# Fitting a nanobody to YdeE, side chain by side chain

How do you cover a surface that is both oily and polar? This site on YdeE, a putative transcriptional regulator from Gammaproteobacteria, mixes tryptophans, methionines and prolines with acids and amides. A binder has to shield the greasy parts from water without leaving the polar groups short of partners.

The target sequence: MELRLVSEKTINGISTRTNNAAEMSPNGKIPALWQSFDESIPVDYKNGERVYGAYYNYESDHNGMFTVLAGFDGQSYPSNVDIEQITIPKGKYLVFTYKGEMPQIAIDAWTEVWEYFSNESCEHQRLFSTDFEYYPNGNEIEVHIAVQ

The starting nanobody: EVQLVESGGGLVQPGGSLRLSCAASRFSVRAANLYWVRQAPGKGLEWVSEIGGFDDDTKYPDSVKGRFTISRDNAKNTLYLQMNSLRPEDTAVYYCAAKIPGRGAYYGYGNFAYRGQGTLVTVSS

Here is the predicted structure of the unmutated complex.
Amino acid sequence: MELRLVSEKTINGISTRTNNAAEMSPNGKIPALWQSFDESIPVDYKNGERVYGAYYNYESDHNGMFTVLAGFDGQSYPSNVDIEQITIPKGKYLVFTYKGEMPQIAIDAWTEVWEYFSNESCEHQRLFSTDFEYYPNGNEIEVHIAVQ
Amino acid sequence: EVQLVESGGGLVQPGGSLRLSCAASRFSVRAANLYWVRQAPGKGLEWVSEIGGFDDDTKYPDSVKGRFTISRDNAKNTLYLQMNSLRPEDTAVYYCAAKIPGRGAYYGYGNFAYRGQGTLVTVSS
Repeated sequence: MELRLVSEKTINGISTRTNNAAEMSPNGKIPALWQSFDESIPVDYKNGERVYGAYYNYESDHNGMFTVLAGFDGQSYPSNVDIEQITIPKGKYLVFTYKGEMPQIAIDAWTEVWEYFSNESCEHQRLFSTDFEYYPNGNEIEVHIAVQ
Repeated sequence: EVQLVESGGGLVQPGGSLRLSCAASRFSVRAANLYWVRQAPGKGLEWVSEIGGFDDDTKYPDSVKGRFTISRDNAKNTLYLQMNSLRPEDTAVYYCAAKIPGRGAYYGYGNFAYRGQGTLVTVSS
């Protein structure tokens, strides 16, 4: 992991409201959200567009409700999709990078996140503002966690 | 890949105690709903304990409440079942299981339910 100062980003996508308890149940919403995104939004990788996941509007800490958005950094999308635009704030992020096969690298990245921040002696404190995943390609994930 | 490995089963006399362990790899036991389930000979699976992800809220059916205690050691990434006052009807193969929260852009994997191979507990004179 590394500490990185990240510039403000604007992304477009579709969102849903959930919590970790729901996502550990058969009724989890995140997989269905991504399926809807893939079916609805033609990401133009050839012109440099990339996929993002965002976690924001936290009710509290990791135990509360949050909004998740499946999105991208492109400006072109079908007019019949209810697109939300959000701003990922400029700030300090702790970045967790994994390369390999999906879904294991996403599990690996988030596992490191939860293990790191559950340690009482960790140097960084989560803001629970906006966290995001960046997908440079199909074999790589960066998880960015907002920190003080 | 995600793995769960149970250990600590064996033969024990009625009234005795055993502690089962479940070593987890490639996911965080802190961030998972964790379970012990068992299967007695000729019967279906029976839930015997649960500990909630991100918290330590525990639940037990009446058949084991007061005798069994689920716990986890986040530093060792290990789940435990302490079984006291064992009875012959507790004889079963015991499995640990986990559900981890869905995260990221991947389809069909939002409910990651995993189960180990099991460990045999025999309670007999």

Residues are numbered sequentially along each chain, not by an antibody scheme, and CDR1 to CDR3 are the nanobody's binding loops. The structures are computed, not measured, so every effect on binding is a prediction. Each mutant is built from and compared with the reference, meaning the best design so far.

## N111F

Problem: Binder Asn111, in CDR3, only grazes target Pro26. Where does N111F land relative to the reference?

Solution: Far below it in predicted binding, with no reliable bound arrangement. So faint an original contact does not explain the loss. We keep the starting design.

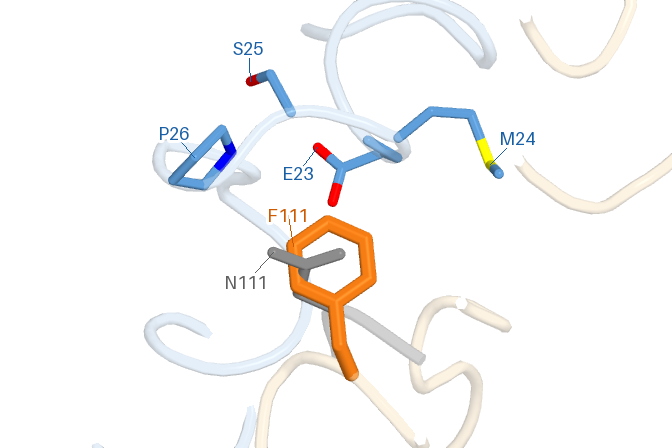
N111F near target Glu23, Met24, Ser25 and Pro26, with the old side chain gray, the new one orange and target residues blue. Throughout, dashed lines are the polar contacts of just the one model drawn; the description keeps to bonds found in a majority of the models.

## F54L

Problem: Binder Phe54, in CDR2, rests against target Asn20, Met24, His62 and Trp114. What happens to binding with F54L?

Solution: It is predicted to get much weaker, and the mutant cannot be placed with confidence. Leucine is still hydrophobic, but it probably cannot reproduce the fit of a flat phenyl ring. Phe54 stays.

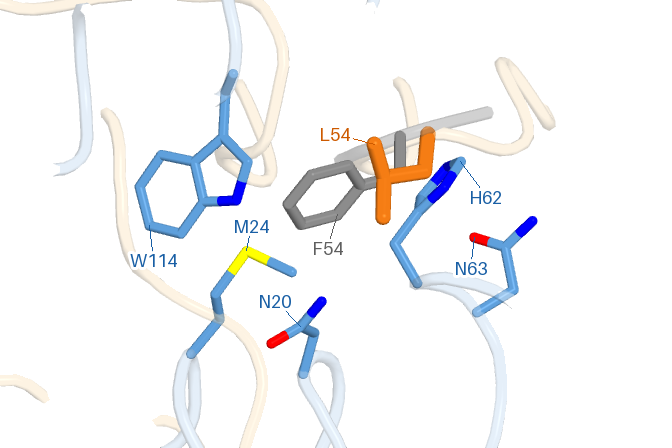
F54L overlaid on the reference pose, among target Asn20, Met24, His62 and Trp114.

## I100V

Problem: Binder Ile100, in CDR3, lightly brushes target Glu23, Met24 and Ile107. Judge I100V: does binding drop?

Solution: Yes, the prediction drops sharply, and no convincing complex emerges. The contacts do not account for this, though the lost methyl group may help support the loop itself. The mutation is discarded.

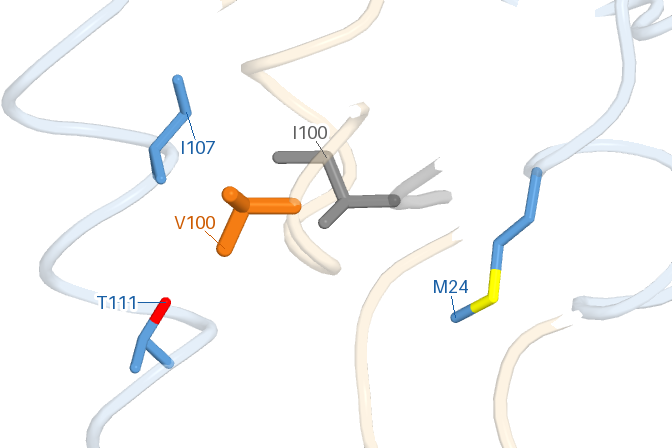
I100V beside target Met24, Ile107 and Thr111.

## G110Y

Problem: Binder Gly110, in CDR3, just reaches target Pro31. Does G110Y lose or gain affinity?

Solution: It loses a great deal of predicted affinity, leaving its placement uncertain. Glycine fits tight spaces and allows unusual backbone angles, and either property could matter here. The reference stands.

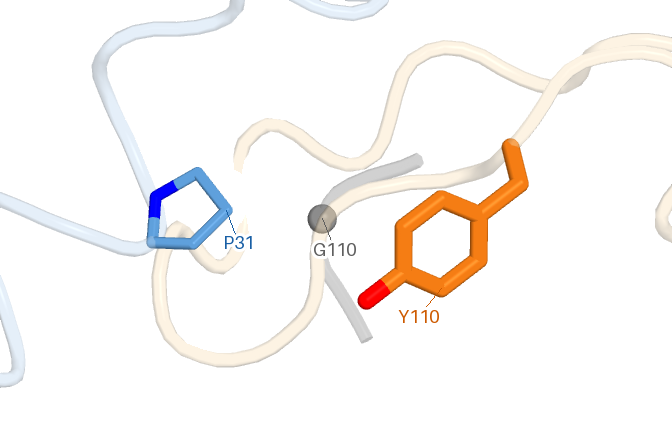
G110Y overlaid on the reference pose, next to target Pro31.

## G110M

Problem: The same binder glycine, at the edge of target Pro31, now becomes a flexible methionine. Can you tell whether G110M improves or worsens binding?

Solution: It worsens modelled binding, less severely than tyrosine does, and again gives no dependable pose. Even a pliable side chain may crowd or strain this stretch, so Gly110 remains.

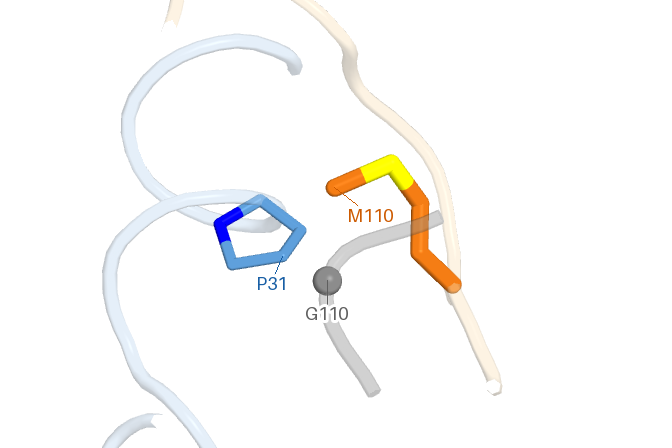
G110M next to target Pro31.

## A31V

Problem: Binder Ala31, in CDR1, sits against target Trp114. Where does A31V stand against the reference?

Solution: Below it in predicted binding, with no trustworthy contacts to inspect. Alanine's methyl group may already fill the space beside the indole ring, leaving little room for branched valine. We keep alanine.

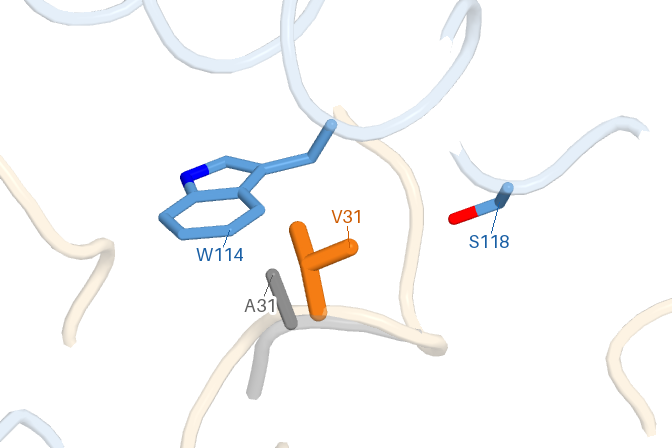
A31V beside target Trp114 and Ser118.

## Y106F

Problem: Binder Tyr106, in CDR3, lies against target Pro103 and Ala106. What happens if Y106F removes its hydroxyl?

Solution: Computed binding gets far weaker, and the complex is poorly defined. The reference shows no hydrogen bond from this hydroxyl to the target, so the contacts leave the result unexplained. Tyr106 stays.

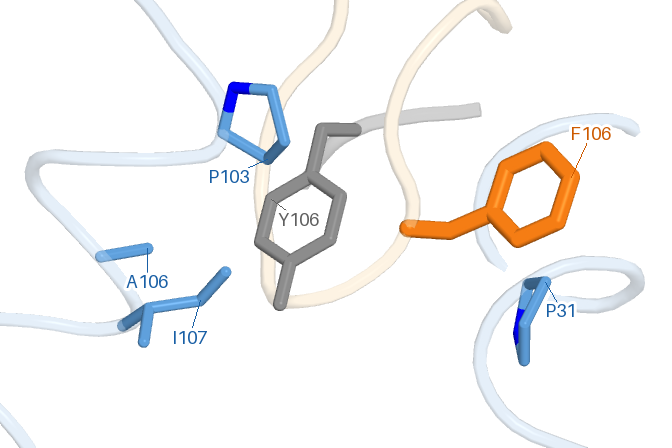
Y106F among target Pro31, Pro103, Ala106 and Ile107.

## R103G+Y106E

Problem: Binder Arg103, in CDR3, hydrogen bonds to target Asn20 and leans on Tyr55, Trp110 and Trp114. Binder Tyr106 meets target Pro103 and Ala106. Judge R103G+Y106E: does binding drop?

Solution: Yes, it is predicted to drop steeply, with no credible pose. Glycine would empty an aromatic pocket, while glutamate would put charge against a nonpolar patch. Either could be responsible, and neither is kept.

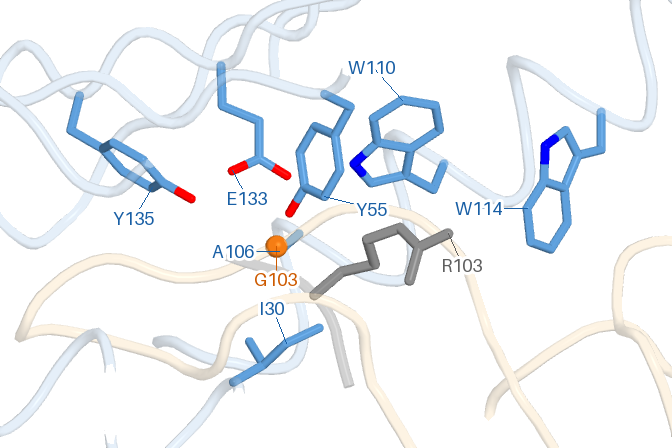
R103G among target Ile30, Tyr55, Trp110, Trp114 and Glu133.

## F54V

Problem: Binder Phe54 touches target Asn20, Met24, His62 and Trp114. Does F54V cost affinity or add it?

Solution: It costs a lot of predicted affinity, and the binding mode is unresolved. Valine is shorter than leucine and presumably also fails to match the space the ring occupies. The reference is unchanged.

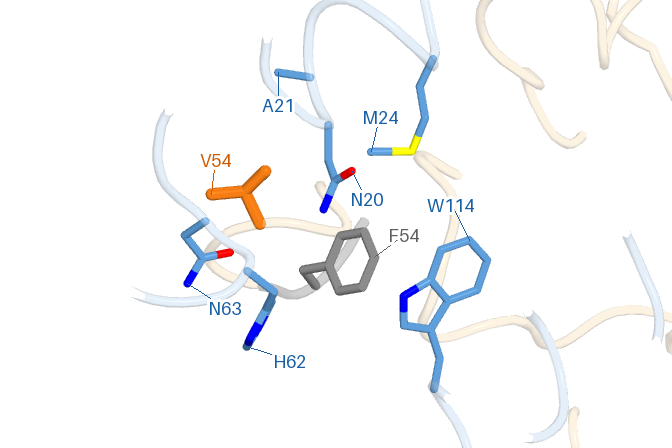
F54V overlaid on the reference pose, near target Asn20, Met24, His62 and Trp114.

## S28G

Problem: Binder Ser28, in CDR1, nestles against target Glu115 and hydrogen bonds to it. Does S28G improve or worsen binding?

Solution: It greatly worsens predicted binding, and no clear pose survives. Glycine has no hydroxyl to offer the carboxylate and may also loosen the loop. We retain serine.

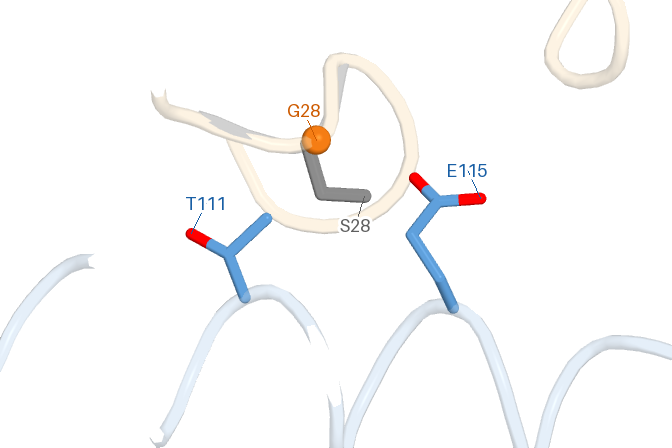
S28G overlaid on the reference pose, beside target Thr111 and Glu115.

## F54L+Y109D

Problem: Binder Phe54 contacts target Asn20, Met24, His62 and Trp114, whereas Tyr109 in CDR3 has no consistent target partner. Where does F54L+Y109D land?

Solution: Far below the reference in computed binding, without a reliable complex. F54L alone already has a large predicted cost, so this says little about the aspartate beyond its failure to compensate. Both are dropped.

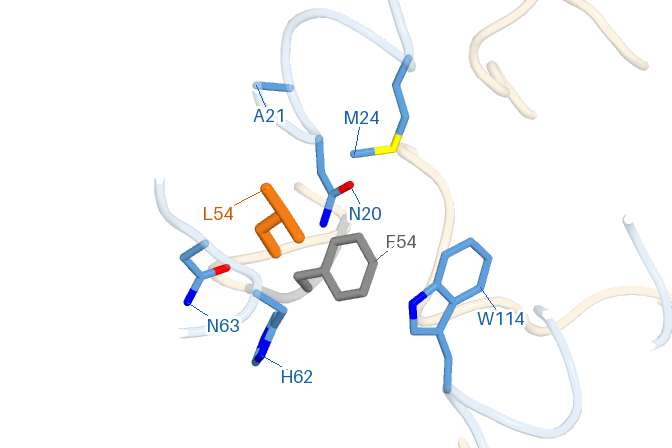
F54L from this pair, overlaid on the reference pose near target Asn20, Met24, His62 and Trp114.

## R103Y

Problem: Binder Arg103 lies among target Tyr55, Trp110 and Trp114, with a hydrogen bond to Asn20. What happens to binding if we go with R103Y?

Solution: It is predicted to improve greatly, and this mutant becomes the reference. Tyr103 keeps the hydrogen bond and the aromatic neighbours while adding packing against target Asn20 and Ile30. A rigid ring with a polar tip likely fills this pocket better, and it avoids the cost of burying a charge.

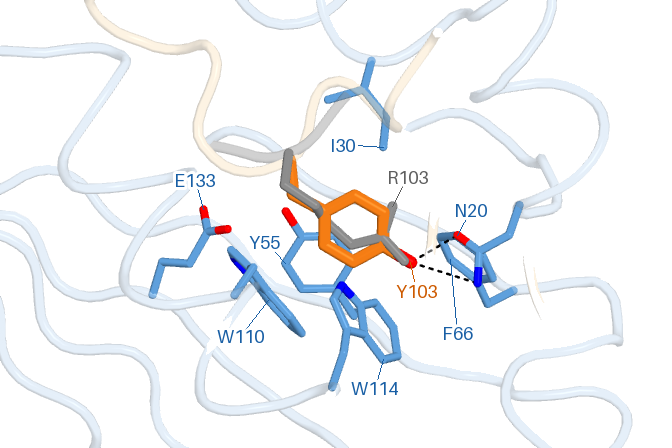
R103Y among target Asn20, Ile30, Tyr55, Phe66, Trp110 and Trp114.

## Y103P

Problem: Binder Tyr103 now hydrogen bonds to target Asn20 and fits against it, Ile30, Tyr55, Trp110 and Trp114. Judge Y103P: does binding fall?

Solution: Yes, modelled binding falls a long way, and the pose becomes uncertain. Proline probably cannot reach across the pocket, and it also restricts the backbone and lacks a polar tip. Tyr103 carries forward.

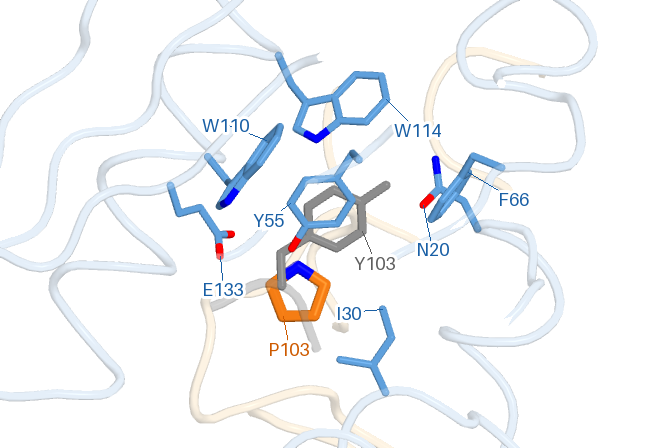
Y103P among target Asn20, Ile30, Tyr55, Phe66, Trp110 and Trp114.

## F54L+A105G

Problem: In the current reference, binder Phe54 still meets target Asn20, Met24, His62 and Trp114, and Ala105 in CDR3 touches target Pro31. Does F54L+A105G lose or gain affinity?

Solution: It loses heavily in the prediction and has no well-defined pose. The missing phenyl ring is a likely cause, given F54L alone, but the glycine's share cannot be separated. Neither mutation is kept.

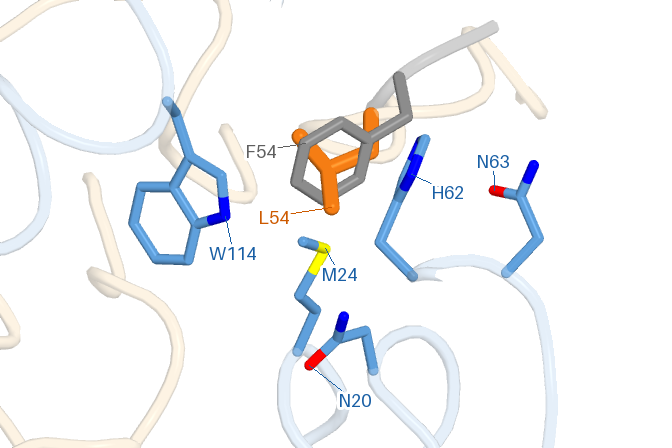
F54L from this pair, beside target Asn20, Met24, His62 and Trp114.

## F54Y

Problem: F54Y keeps the binder's ring, which sits against target Asn20, Met24, His62 and Trp114, and adds a hydroxyl. Can you tell whether that helps or hurts binding?

Solution: It hurts predicted binding badly, leaving no convincing placement. Aromaticity alone seems insufficient, as the hydroxyl may clash or be buried without a partner. Together with leucine and valine, this suggests a close match to phenylalanine, which stays.

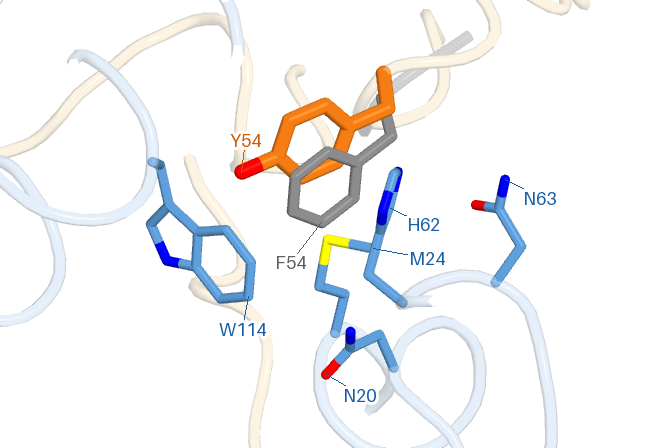
F54Y overlaid on the reference pose, among target Asn20, Met24, His62 and Trp114.

## P101L

Problem: Binder Pro101, in CDR3, rests on target Met24. Where does P101L land relative to the reference?

Solution: Above it in predicted binding, so it becomes the new reference. Leu101 keeps the contact with target Met24 and also reaches Asn20 and Trp114. The longer hydrophobic side chain probably covers this patch more fully, though freeing the backbone from proline's ring may contribute.

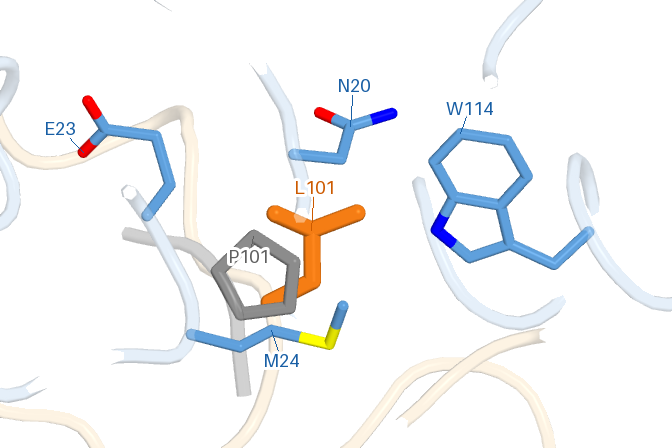
P101L beside target Asn20, Glu23, Met24 and Trp114.

## G108Y+F112L

Problem: In the binder's CDR3, Gly108 makes no lasting target contact, while Phe112 lies against target Pro103 and Ile107. What happens to binding with G108Y+F112L?

Solution: It is predicted to improve, and both mutations are kept. Tyr108 hydrogen bonds to target Asp38, and Leu112 retains the contacts with Pro103 and Ile107. Elsewhere, the backbone of binder Gly104 regains hydrogen bonds to target Tyr55 and Glu133 seen in the starting design, and binder Tyr106 settles against target Pro31. The loop may be seating better as a whole, but neither mutation can be credited alone.

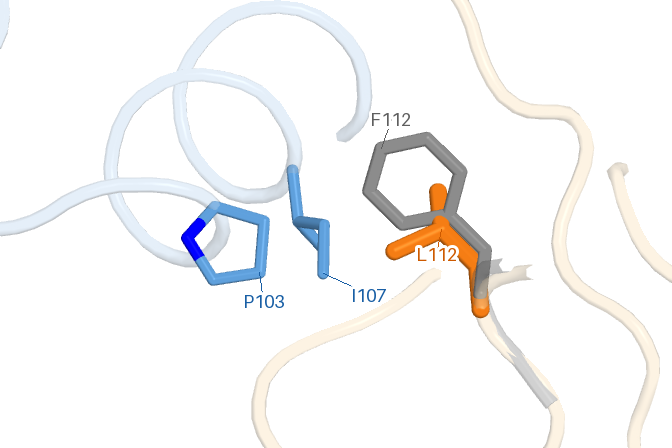
F112L beside target Pro103 and Ile107.

## P101L+R103Y+G108Y+F112L

The best design overall combines these mutations. Its predicted binding is far better than that of the starting nanobody, and its interface is modelled with confidence.

Its sequence: EVQLVESGGGLVQPGGSLRLSCAASRFSVRAANLYWVRQAPGKGLEWVSEIGGFDDDTKYPDSVKGRFTISRDNAKNTLYLQMNSLRPEDTAVYYCAAKILGYGAYYYYGNLAYRGQGTLVTVSS

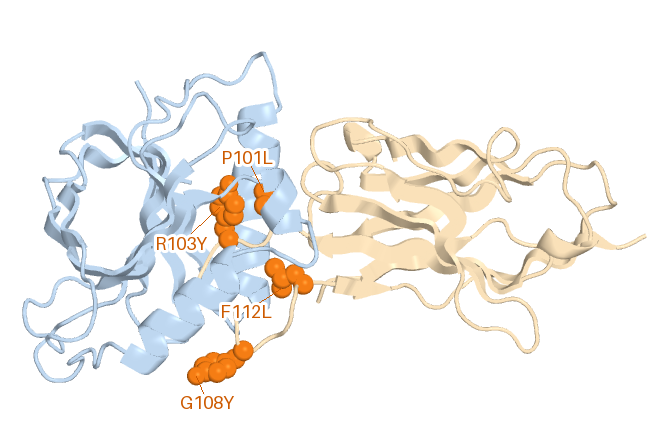
The whole complex, with the target pale blue, the binder pale orange and the side chains of P101L+R103Y+G108Y+F112L as orange spheres.

## What YdeE wants from a binder

The predictions favor closely fitted, uncharged side chains around target Trp114. Binder position 103 suits tyrosine, whose ring fills the aromatic pocket while it hydrogen bonds to target Asn20. Leucine at binder position 101 and phenylalanine at 54 both span target Met24 and Trp114, and a small alanine suits position 31.

Around that core, the models favor partners for the target's acids. Binder Arg26 and Arg30 form salt bridges with target Asp108 and Glu115 respectively. Hydrogen bonds join binder Ser28 to target Glu115, binder Tyr107 and Tyr108 to target Asp38, and the backbone of binder Gly104 to target Glu133. Of these, only Ser28 is tested by a single mutation. Binder Leu112 covers the nonpolar patch at target Pro103 and Ile107, although it is tested only alongside Tyr108.

The predictions argue against replacing binder Phe54 with leucine, valine or tyrosine, putting proline at 103, stripping the hydroxyl from Ser28 or Tyr106, and adding bulk at Ala31, Gly110 or Asn111. Even trimming Ile100 to valine carries a large predicted cost, so a residue that hardly meets the target is not necessarily free to change.